# Changing a nanobody's interface with thioredoxin

The starting design is a 122-residue nanobody (VHH) that sets all three of its CDR loops against thioredoxin from Actinomycetes, covering several surface loops and a short stretch of helix.

Target sequence: MAGTVIDVTDADFEARVVKGTGPVPAVFRAEWSDVCRALDPVLVDVAKEYSGRLTVARLDIDESPTTTQKYGINQIPTLHVFKGGRIAGTWIGPANKARVVALVTPHL

Starting design: QVQLQESGGGLVQPGGSLRLSCAASGFTYDFYSMSWVRQAPGEGREWVSRIWSHIPFTYYADSVKGRFTIARDNVKNTLYLLMDSLKSDDTAVYYCARRNLGRGPGGGIYYWGQGTQVTVSS

Computed backbone of the complex, before any changes:
């Protein structure tokens, strides 16, 4: 939970992301997307850098279509920071490390 | 029984246009993707274009970008491929494919039509 990248699905998104302790940046992505694949090492770096203060979650839109539809995802990657059971911040589209850090740090 | 049936193939000169159709029936899975996949003689399969039921994305192979357009008619349960500016390299059997999405039983499985021949000949 603390400071790691976890893979979530329709089965556990509610428990691990929405009801998670501390802020959870949740990343809606797919393996067929080059820009999503480029984000993967950034997510690992952020999870390590902020270990103990946030948990990064990834959700594959093909494996978890129900949650993807529920949150109205119309572009990938989409990053929603969940805190206290609600979305506290959002970034849509390609992201580098500076963008991800700027998204998550106000909510730590 | 699930069924995919392609139509609209034929012989066309370079620079010409065709519209392929894929009628789908019998499917009950709510989340899916649909694709046009082509195979030339002696070649592997190439994913030409794809759409998803639950997000507004389309995929096109670089070889067809700007020339081909994928579209879906949900009322008729029919997938289309509008092919413009056809080249001899586009000669292939074109298959309609549908993939169930999600992790449940049957998730990830592809269903294929019988194919329709497109021949671009000068």
């Amino acid at each position: 939970m603390a400071g790691t990248v976890i893979d979530v699905t329709d089965a556990d998104f509610e428990a691990r992301v929405v009801k998670g302790t501390g802020p959870v940046p949740a990343v809606f992505r797919a393996e067929w997307s080059d820009v999503c694949r480029a984000l993967d090492p950034v997510l690992v770096d952020v999870a390590k850098e902020y270990s103990g203060r946030l948990t990064v979650a990834r959700l594959d839109i093909d494996e978890s279509p129900t949650t993807t539809q529920k949150y109205g995802i119309n572009q990938i990657p989409t990053l929603h920071v969940f805190k206290g059971g609600r979305i506290a911040g959002t970034w849509i589209g390609p992201a580098n490390k500076a963008r991800v850090v700027a998204l998550v740090t106000p909510h730590l | 029984q699930v069924q995919l049936q392609e139509s609209g193939g034929g012989l066309v000169q370079p620079g010409g246009s065709l519209r392929l159709s894929c009628a789908a029936s019998g499917f009950t899975y709510d989340f899916y993707s649909m694709s046009w996949v082509r195979q030339a003689p002696g070649e592997g399969r190439e994913w030409v274009s794809r759409i998803w039921s639950h997000i507004p994305f389309t995929y096109y192979a670089d070889s067809v970008k700007g020339r081909f357009t994928i579209a879906r008619d949900n009322v008729k349960n029919t997938l289309y491929l509008l092919m413009d500016s056809l080249k001899s390299d586009d000669t292939a059997v074109y298959y309609c494919a549908r993939r169930n999405l999600g992790r449940g039983p049957g998730g990830g499985i592809y269903y294929w039509g019988q194919g329709t021949q497109v021949t671009v000949s000068s």

Numbering runs sequentially along each chain and follows no antibody scheme. In CDR1, binder F31 rests on the target helix at P65 and Q69. In CDR2, binder W52 lies against target W32 and hydrogen bonds to target D62, while binder residues 54 to 57 reach from the helix to the target loop around N74. In CDR3, binder L101 and G102 meet target D62, and binder R103 forms a salt bridge with target E63.

All structures and outcomes here are computed, so experiments could show something different.

## Round 1: P56N

Once P56N is made, the predicted interaction with the target stays about the same. Binder P56 rests against target N74, whereas the asparagine only grazes target I73 and N74, and neighbouring binder I55 picks up a contact with target I73. The proline ring seems dispensable, but replacing it brings no clear benefit, so the starting design remains the running best.

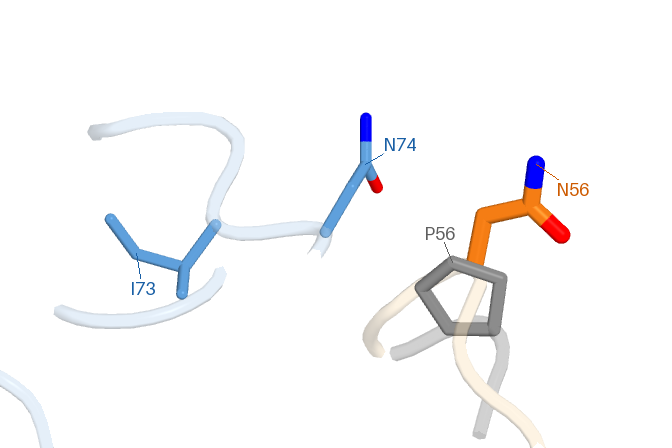
P56N beside target I73 and N74, with the old side chain in gray, the new one in orange and target residues in blue. The close-ups each come from a single predicted structure, whose polar contacts are dashed; the text follows the consensus of the predictions, so the two can differ.

## Round 2: G102R

The G102R substitution sharply reduces predicted affinity. Binder G102 makes a backbone-to-backbone hydrogen bond with target D62, and with arginine there the nanobody has no reliable placement. Such a close approach may depend on glycine's small size or its freedom to adopt unusual backbone angles. Glycine stays.

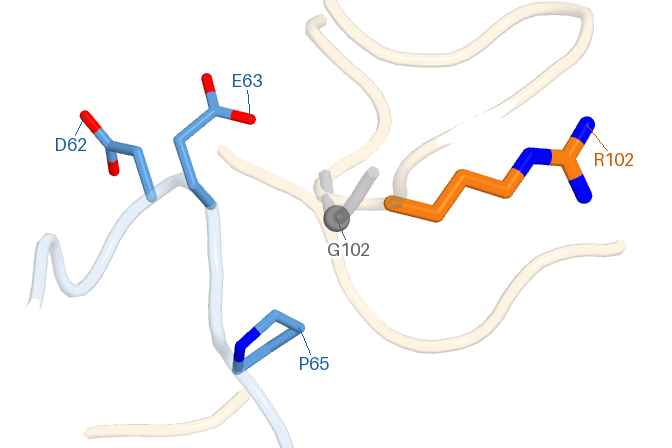
G102R with target D62, E63 and P65.

## Round 3: F31H/L101H

The computed read on F31H/L101H is probably a large loss in affinity. Binder F31 had covered target P65 and Q69, and binder L101 had leaned on target D62. The variant finds no convincing pose and is dropped. Two more polar histidines may be poor substitutes for these hydrophobic side chains, though their effects cannot be separated.

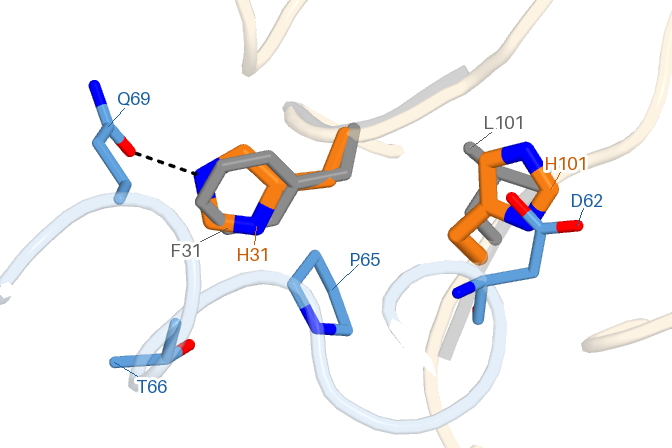
F31H/L101H with target D62, P65, T66 and Q69.

## Round 4: F57L

Taken alone, the F57L variant may well bind much more tightly than the running best, according to the prediction. Binder F57 touches target W32, N74, Q75 and I76. Leucine keeps only N74 and Q75, while binder L101 gains a contact with target P65.

The shorter reach does not obviously explain so large a gain. One possibility is that a smaller, still hydrophobic side chain lets the other loops seat better. F57L is carried forward.

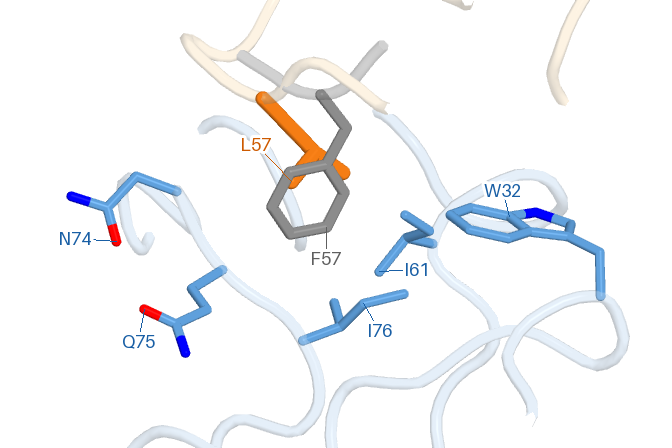
F57L among target W32, I61, N74, Q75 and I76.

## Round 5: R50D/W52I

The modelled affinity of R50D/W52I, set against the running best, comes out far behind. Binder R50 only brushes target W32, but binder W52 lies against target W32 and I61 and hydrogen bonds to D62. The variant cannot be placed with confidence and is set aside. Isoleucine lacks the indole's hydrogen bond donor, and aspartate brings negative charge near target D62, so either change could be responsible.

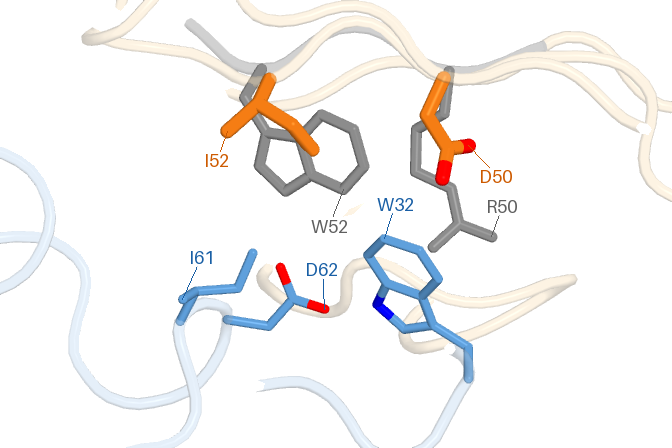
R50D/W52I laid onto the earlier design's pose, with target W32, I61 and D62.

## Round 6: F31W/P56A

For F31W/P56A, the predicted outcome is a loss of affinity. Binder W31 keeps the contacts with target P65 and Q69 and adds T66, while binder A56 hardly reaches target N74. Elsewhere, binder R103 loses its packing against target T9 and E63, along with its salt bridge. That loss may outweigh the wider coverage of the helix, although it cannot be assigned to either change. Neither is kept.

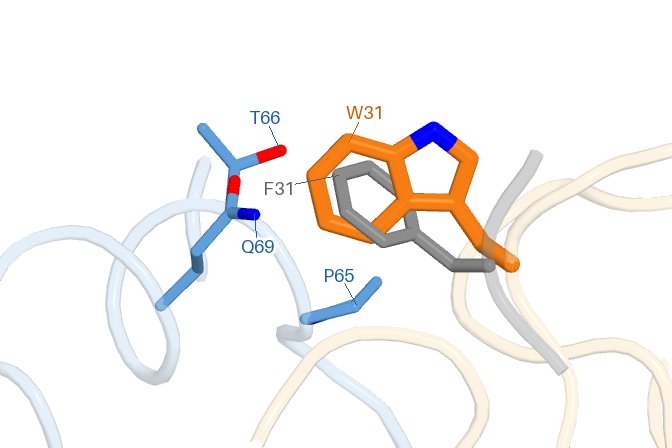
F31W against target P65, T66 and Q69.

## Round 7: H54N

Once H54N is made, the modelled interaction with the target is strengthened. In the running best, binder H54 sits against target P65 and Q69. Asparagine retains the Q69 contact and adds a hydrogen bond to the backbone of target P65. Its short, neutral amide plausibly has the reach and geometry to donate to that carbonyl. H54N joins F57L in the running best.

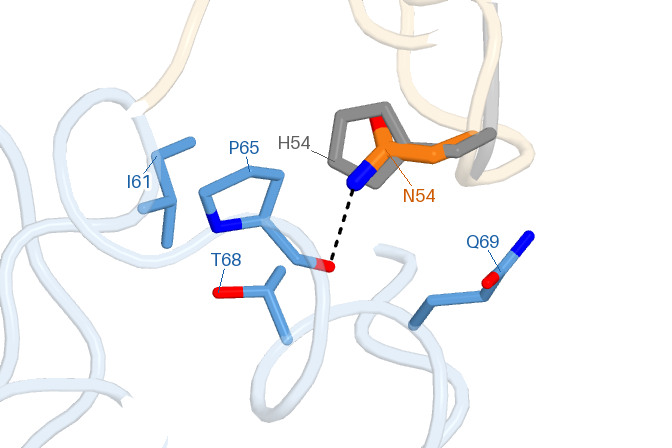
H54N with target I61, P65, T68 and Q69.

## Round 8: L57R

The L57R substitution greatly reduces computed affinity. Binder L57 now rests on target N74, and the arginine variant has no dependable pose. With hydrophobic target residues such as W32 and I76 nearby, a long, charged side chain may be hard to accommodate. Leucine is retained.

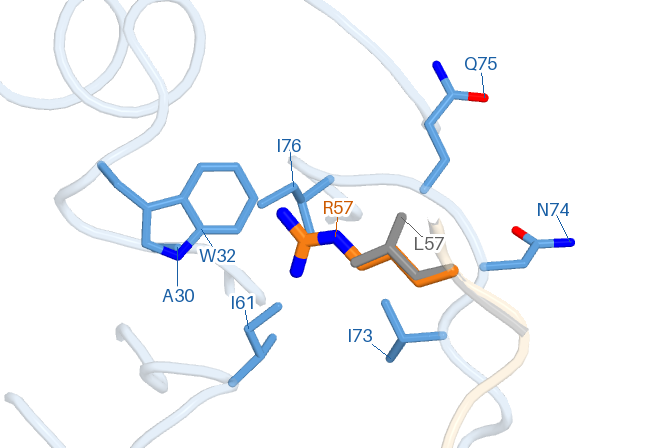
L57R laid onto the earlier design's pose, with target residues including W32, N74, Q75 and I76.

## Round 9: R50V/L101K

The prediction for R50V/L101K reads as a probable steep loss in affinity. In the running best, binder R50 lies against target W32 and forms a salt bridge with D62, while binder L101 covers target D62 and P65. No trustworthy pose emerges for the variant, which is discarded. Valine cannot make the salt bridge, and lysine puts a charge at a packing position, either of which might account for the result.

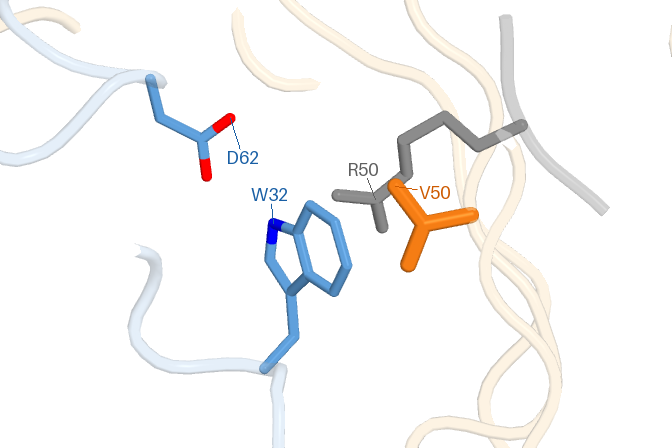
R50V beside target W32 and D62.

## Round 10: L57K

On its own, L57K is predicted to bind far less tightly than the running best. Where binder L57 had touched target N74, lysine leaves the placement of the nanobody unresolved. Together with the arginine result, this suggests that long, positive side chains suit the site poorly. Leucine again stays.

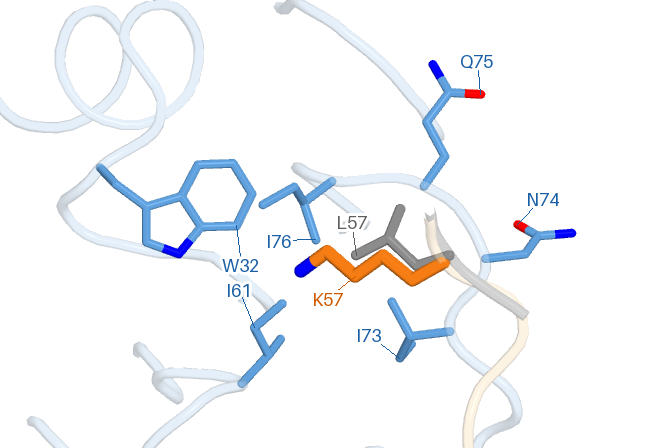
L57K laid onto the earlier design's pose, with target residues including W32, I73, N74 and Q75.

## Round 11: F31S

Set against the running best, the expected affinity of F31S falls far behind. Binder F31 lies over target P65 and Q69, and the serine variant has no well-defined pose. Aromatic rings often stack well on proline, and a small hydroxyl side chain probably cannot replace that surface. The change is not kept.

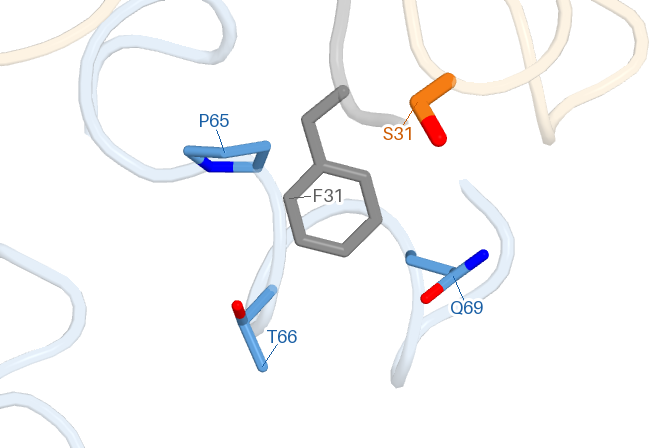
F31S laid onto the earlier design's pose, with target P65, T66 and Q69.

## Round 12: F31S/R103H

For F31S/R103H, the predicted outcome is a large loss of affinity. The pair removes both the binder's ring over target P65 and Q69 and the arginine that touches target T9 and pairs with E63. No reliable complex results, and the running best stands. Because F31S is already very damaging alone, this round says little about R103H.

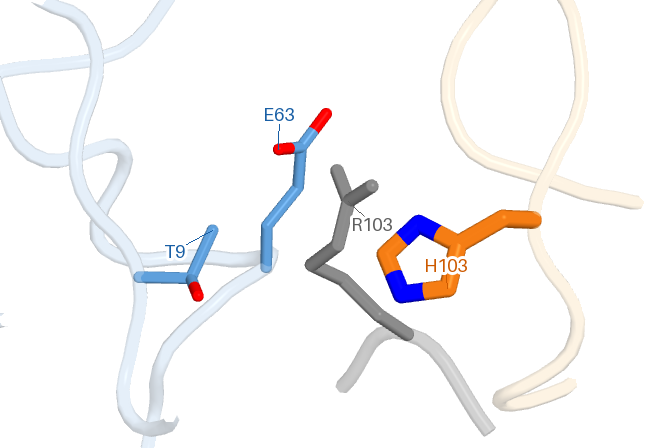
R103H laid onto the earlier design's pose, with target T9 and E63.

## Round 13: N54E

Once N54E is made, the predicted interaction is severely undermined. Binder E54 still touches target Q69 and even hydrogen bonds to it, but the bond from binder N54 to the backbone of target P65 is gone. Glutamate is longer and, when charged, cannot donate to a carbonyl. The new bond apparently does not compensate, and asparagine stays.

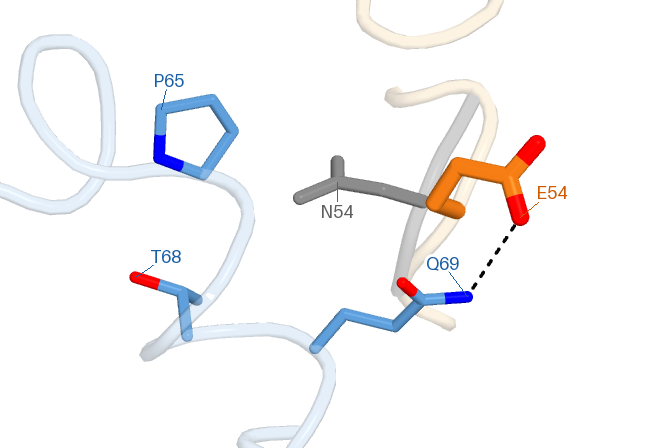
N54E with target P65, T68 and Q69.

## Round 14: W52R

The W52R substitution strongly reduces modelled affinity. Binder W52 had packed against target W32 and I61 while hydrogen bonding to D62, and without it the pose is uncertain. Arginine could in principle pair with target D62, so the result suggests that the broad, rigid aromatic surface matters as well as the polar contact. Tryptophan is retained.

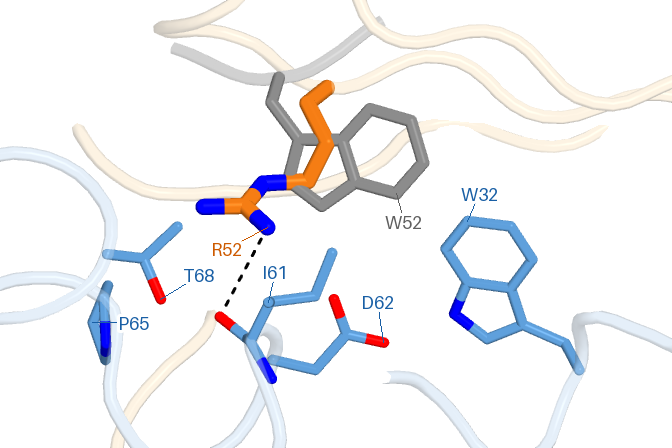
W52R among target W32, I61, D62, P65 and T68.

## Round 15: R99E/L101V

The computed read on R99E/L101V is probably a heavy loss in affinity. Binder R99 forms a salt bridge with target D62 in the running best, and binder L101 touches target D62 and P65. The variant lacks a credible pose and is dropped. Reversing the charge probably repels target D62, but valine's shorter reach could also contribute.

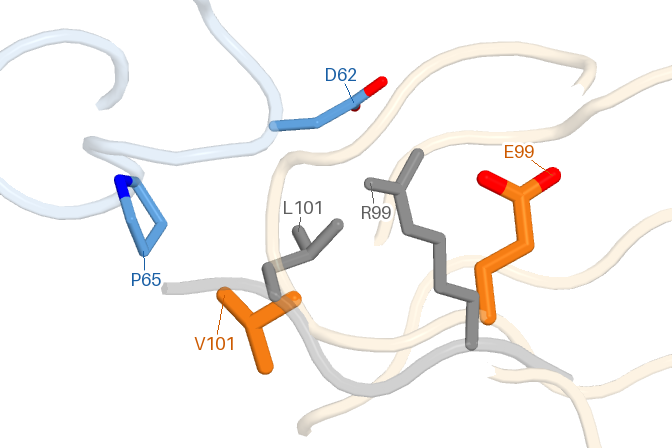
R99E/L101V laid onto the earlier design's pose, with target D62 and P65.

## Round 16: P56D/Y110E

Taken as a pair, P56D/Y110E may well bind more tightly than the running best, as modelled. Binder P56 had rested on target N74, whereas aspartate only skims target I73 and N74. Binder position 110 makes no lasting target contact as either tyrosine or glutamate. The contacts do not explain the gain, and neither change can be credited alone. Both are carried forward.

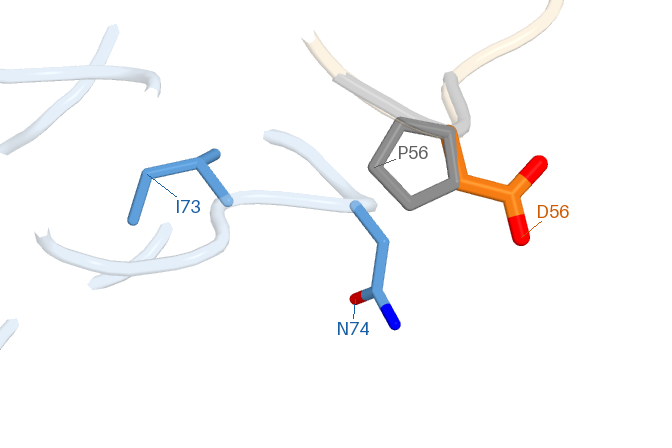
P56D beside target I73 and N74.

## Round 17: D30K

The predicted affinity of D30K comes out far behind that of the running best. Binder D30 has no consistent contact with the target, yet the lysine variant cannot be placed reliably. Direct contacts offer no explanation, though the charge reversal might disturb the loop that presents binder F31. Aspartate stays.

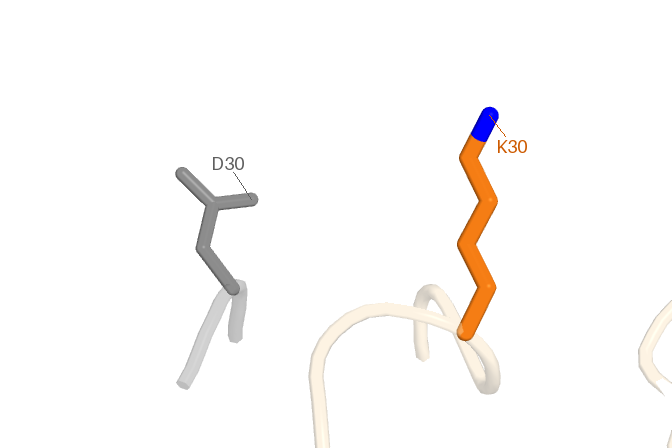
D30K laid onto the earlier design's pose, with no target residue close enough to draw.

## Round 18: F31D/E110D

For F31D/E110D, the predicted outcome is a major loss of affinity. Binder F31 now covers target P65, T66 and Q69, while binder E110 has no stable target contact. The variant yields no convincing pose and is not kept. Losing the ring is the likelier cause, given F31S, although this round does not isolate it.

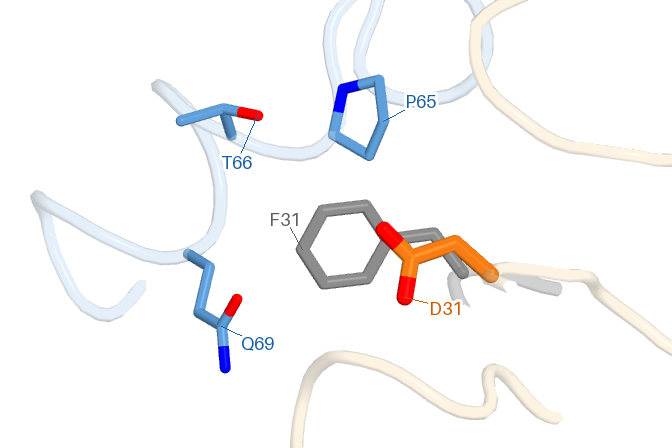
F31D with target P65, T66 and Q69.

## The final design

The overall best is the design from round 16, which carries H54N/P56D/F57L/Y110E. Its predicted binding is far better than that of the starting design, and its interface is modelled with confidence.

Final design: QVQLQESGGGLVQPGGSLRLSCAASGFTYDFYSMSWVRQAPGEGREWVSRIWSNIDLTYYADSVKGRFTIARDNVKNTLYLLMDSLKSDDTAVYYCARRNLGRGPGGGIEYWGQGTQVTVSS

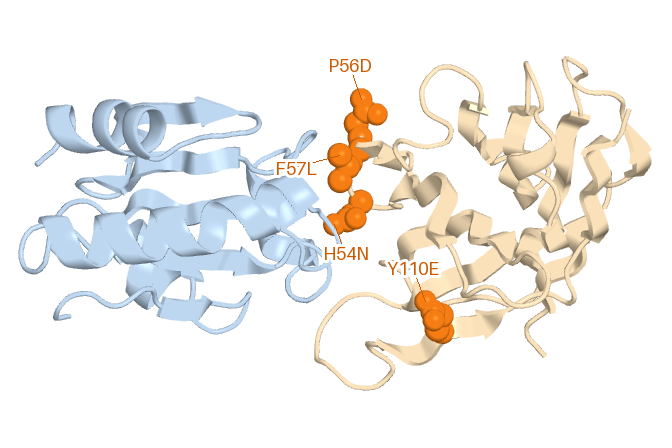
The whole final complex, with the target in pale blue, the binder in pale orange and the side chains that differ from the start as orange spheres.

## What this target wants from a binder

The predictions favor a binder that surrounds target D62, with a salt bridge from binder R50, a side-chain hydrogen bond from W52, a backbone hydrogen bond from G102 and packing from L101. Beside this cluster, binder R103 pairs with target E63. Nonpolar surface completes the interface: binder W52 and Y59 lie against target W32, binder I55 meets target T68 and I73, and binder F31 covers the helix at target P65.

The best-supported preferences on the binder are phenylalanine at 31, tryptophan at 52, a short neutral hydrogen bond donor such as asparagine at 54, leucine over phenylalanine at 57, and glycine at 102. Acidic residues at binder 56 and 110 are favored as a pair, for reasons that remain unclear.

The predictions disfavor small polar residues at binder 31, arginine at 52 or 102, glutamate at 54, and positive charge at 30 or 57. Variants that replace binder R50 or R99 also fare badly, though always alongside another change, so keeping positive charge near target D62 is the safer choice.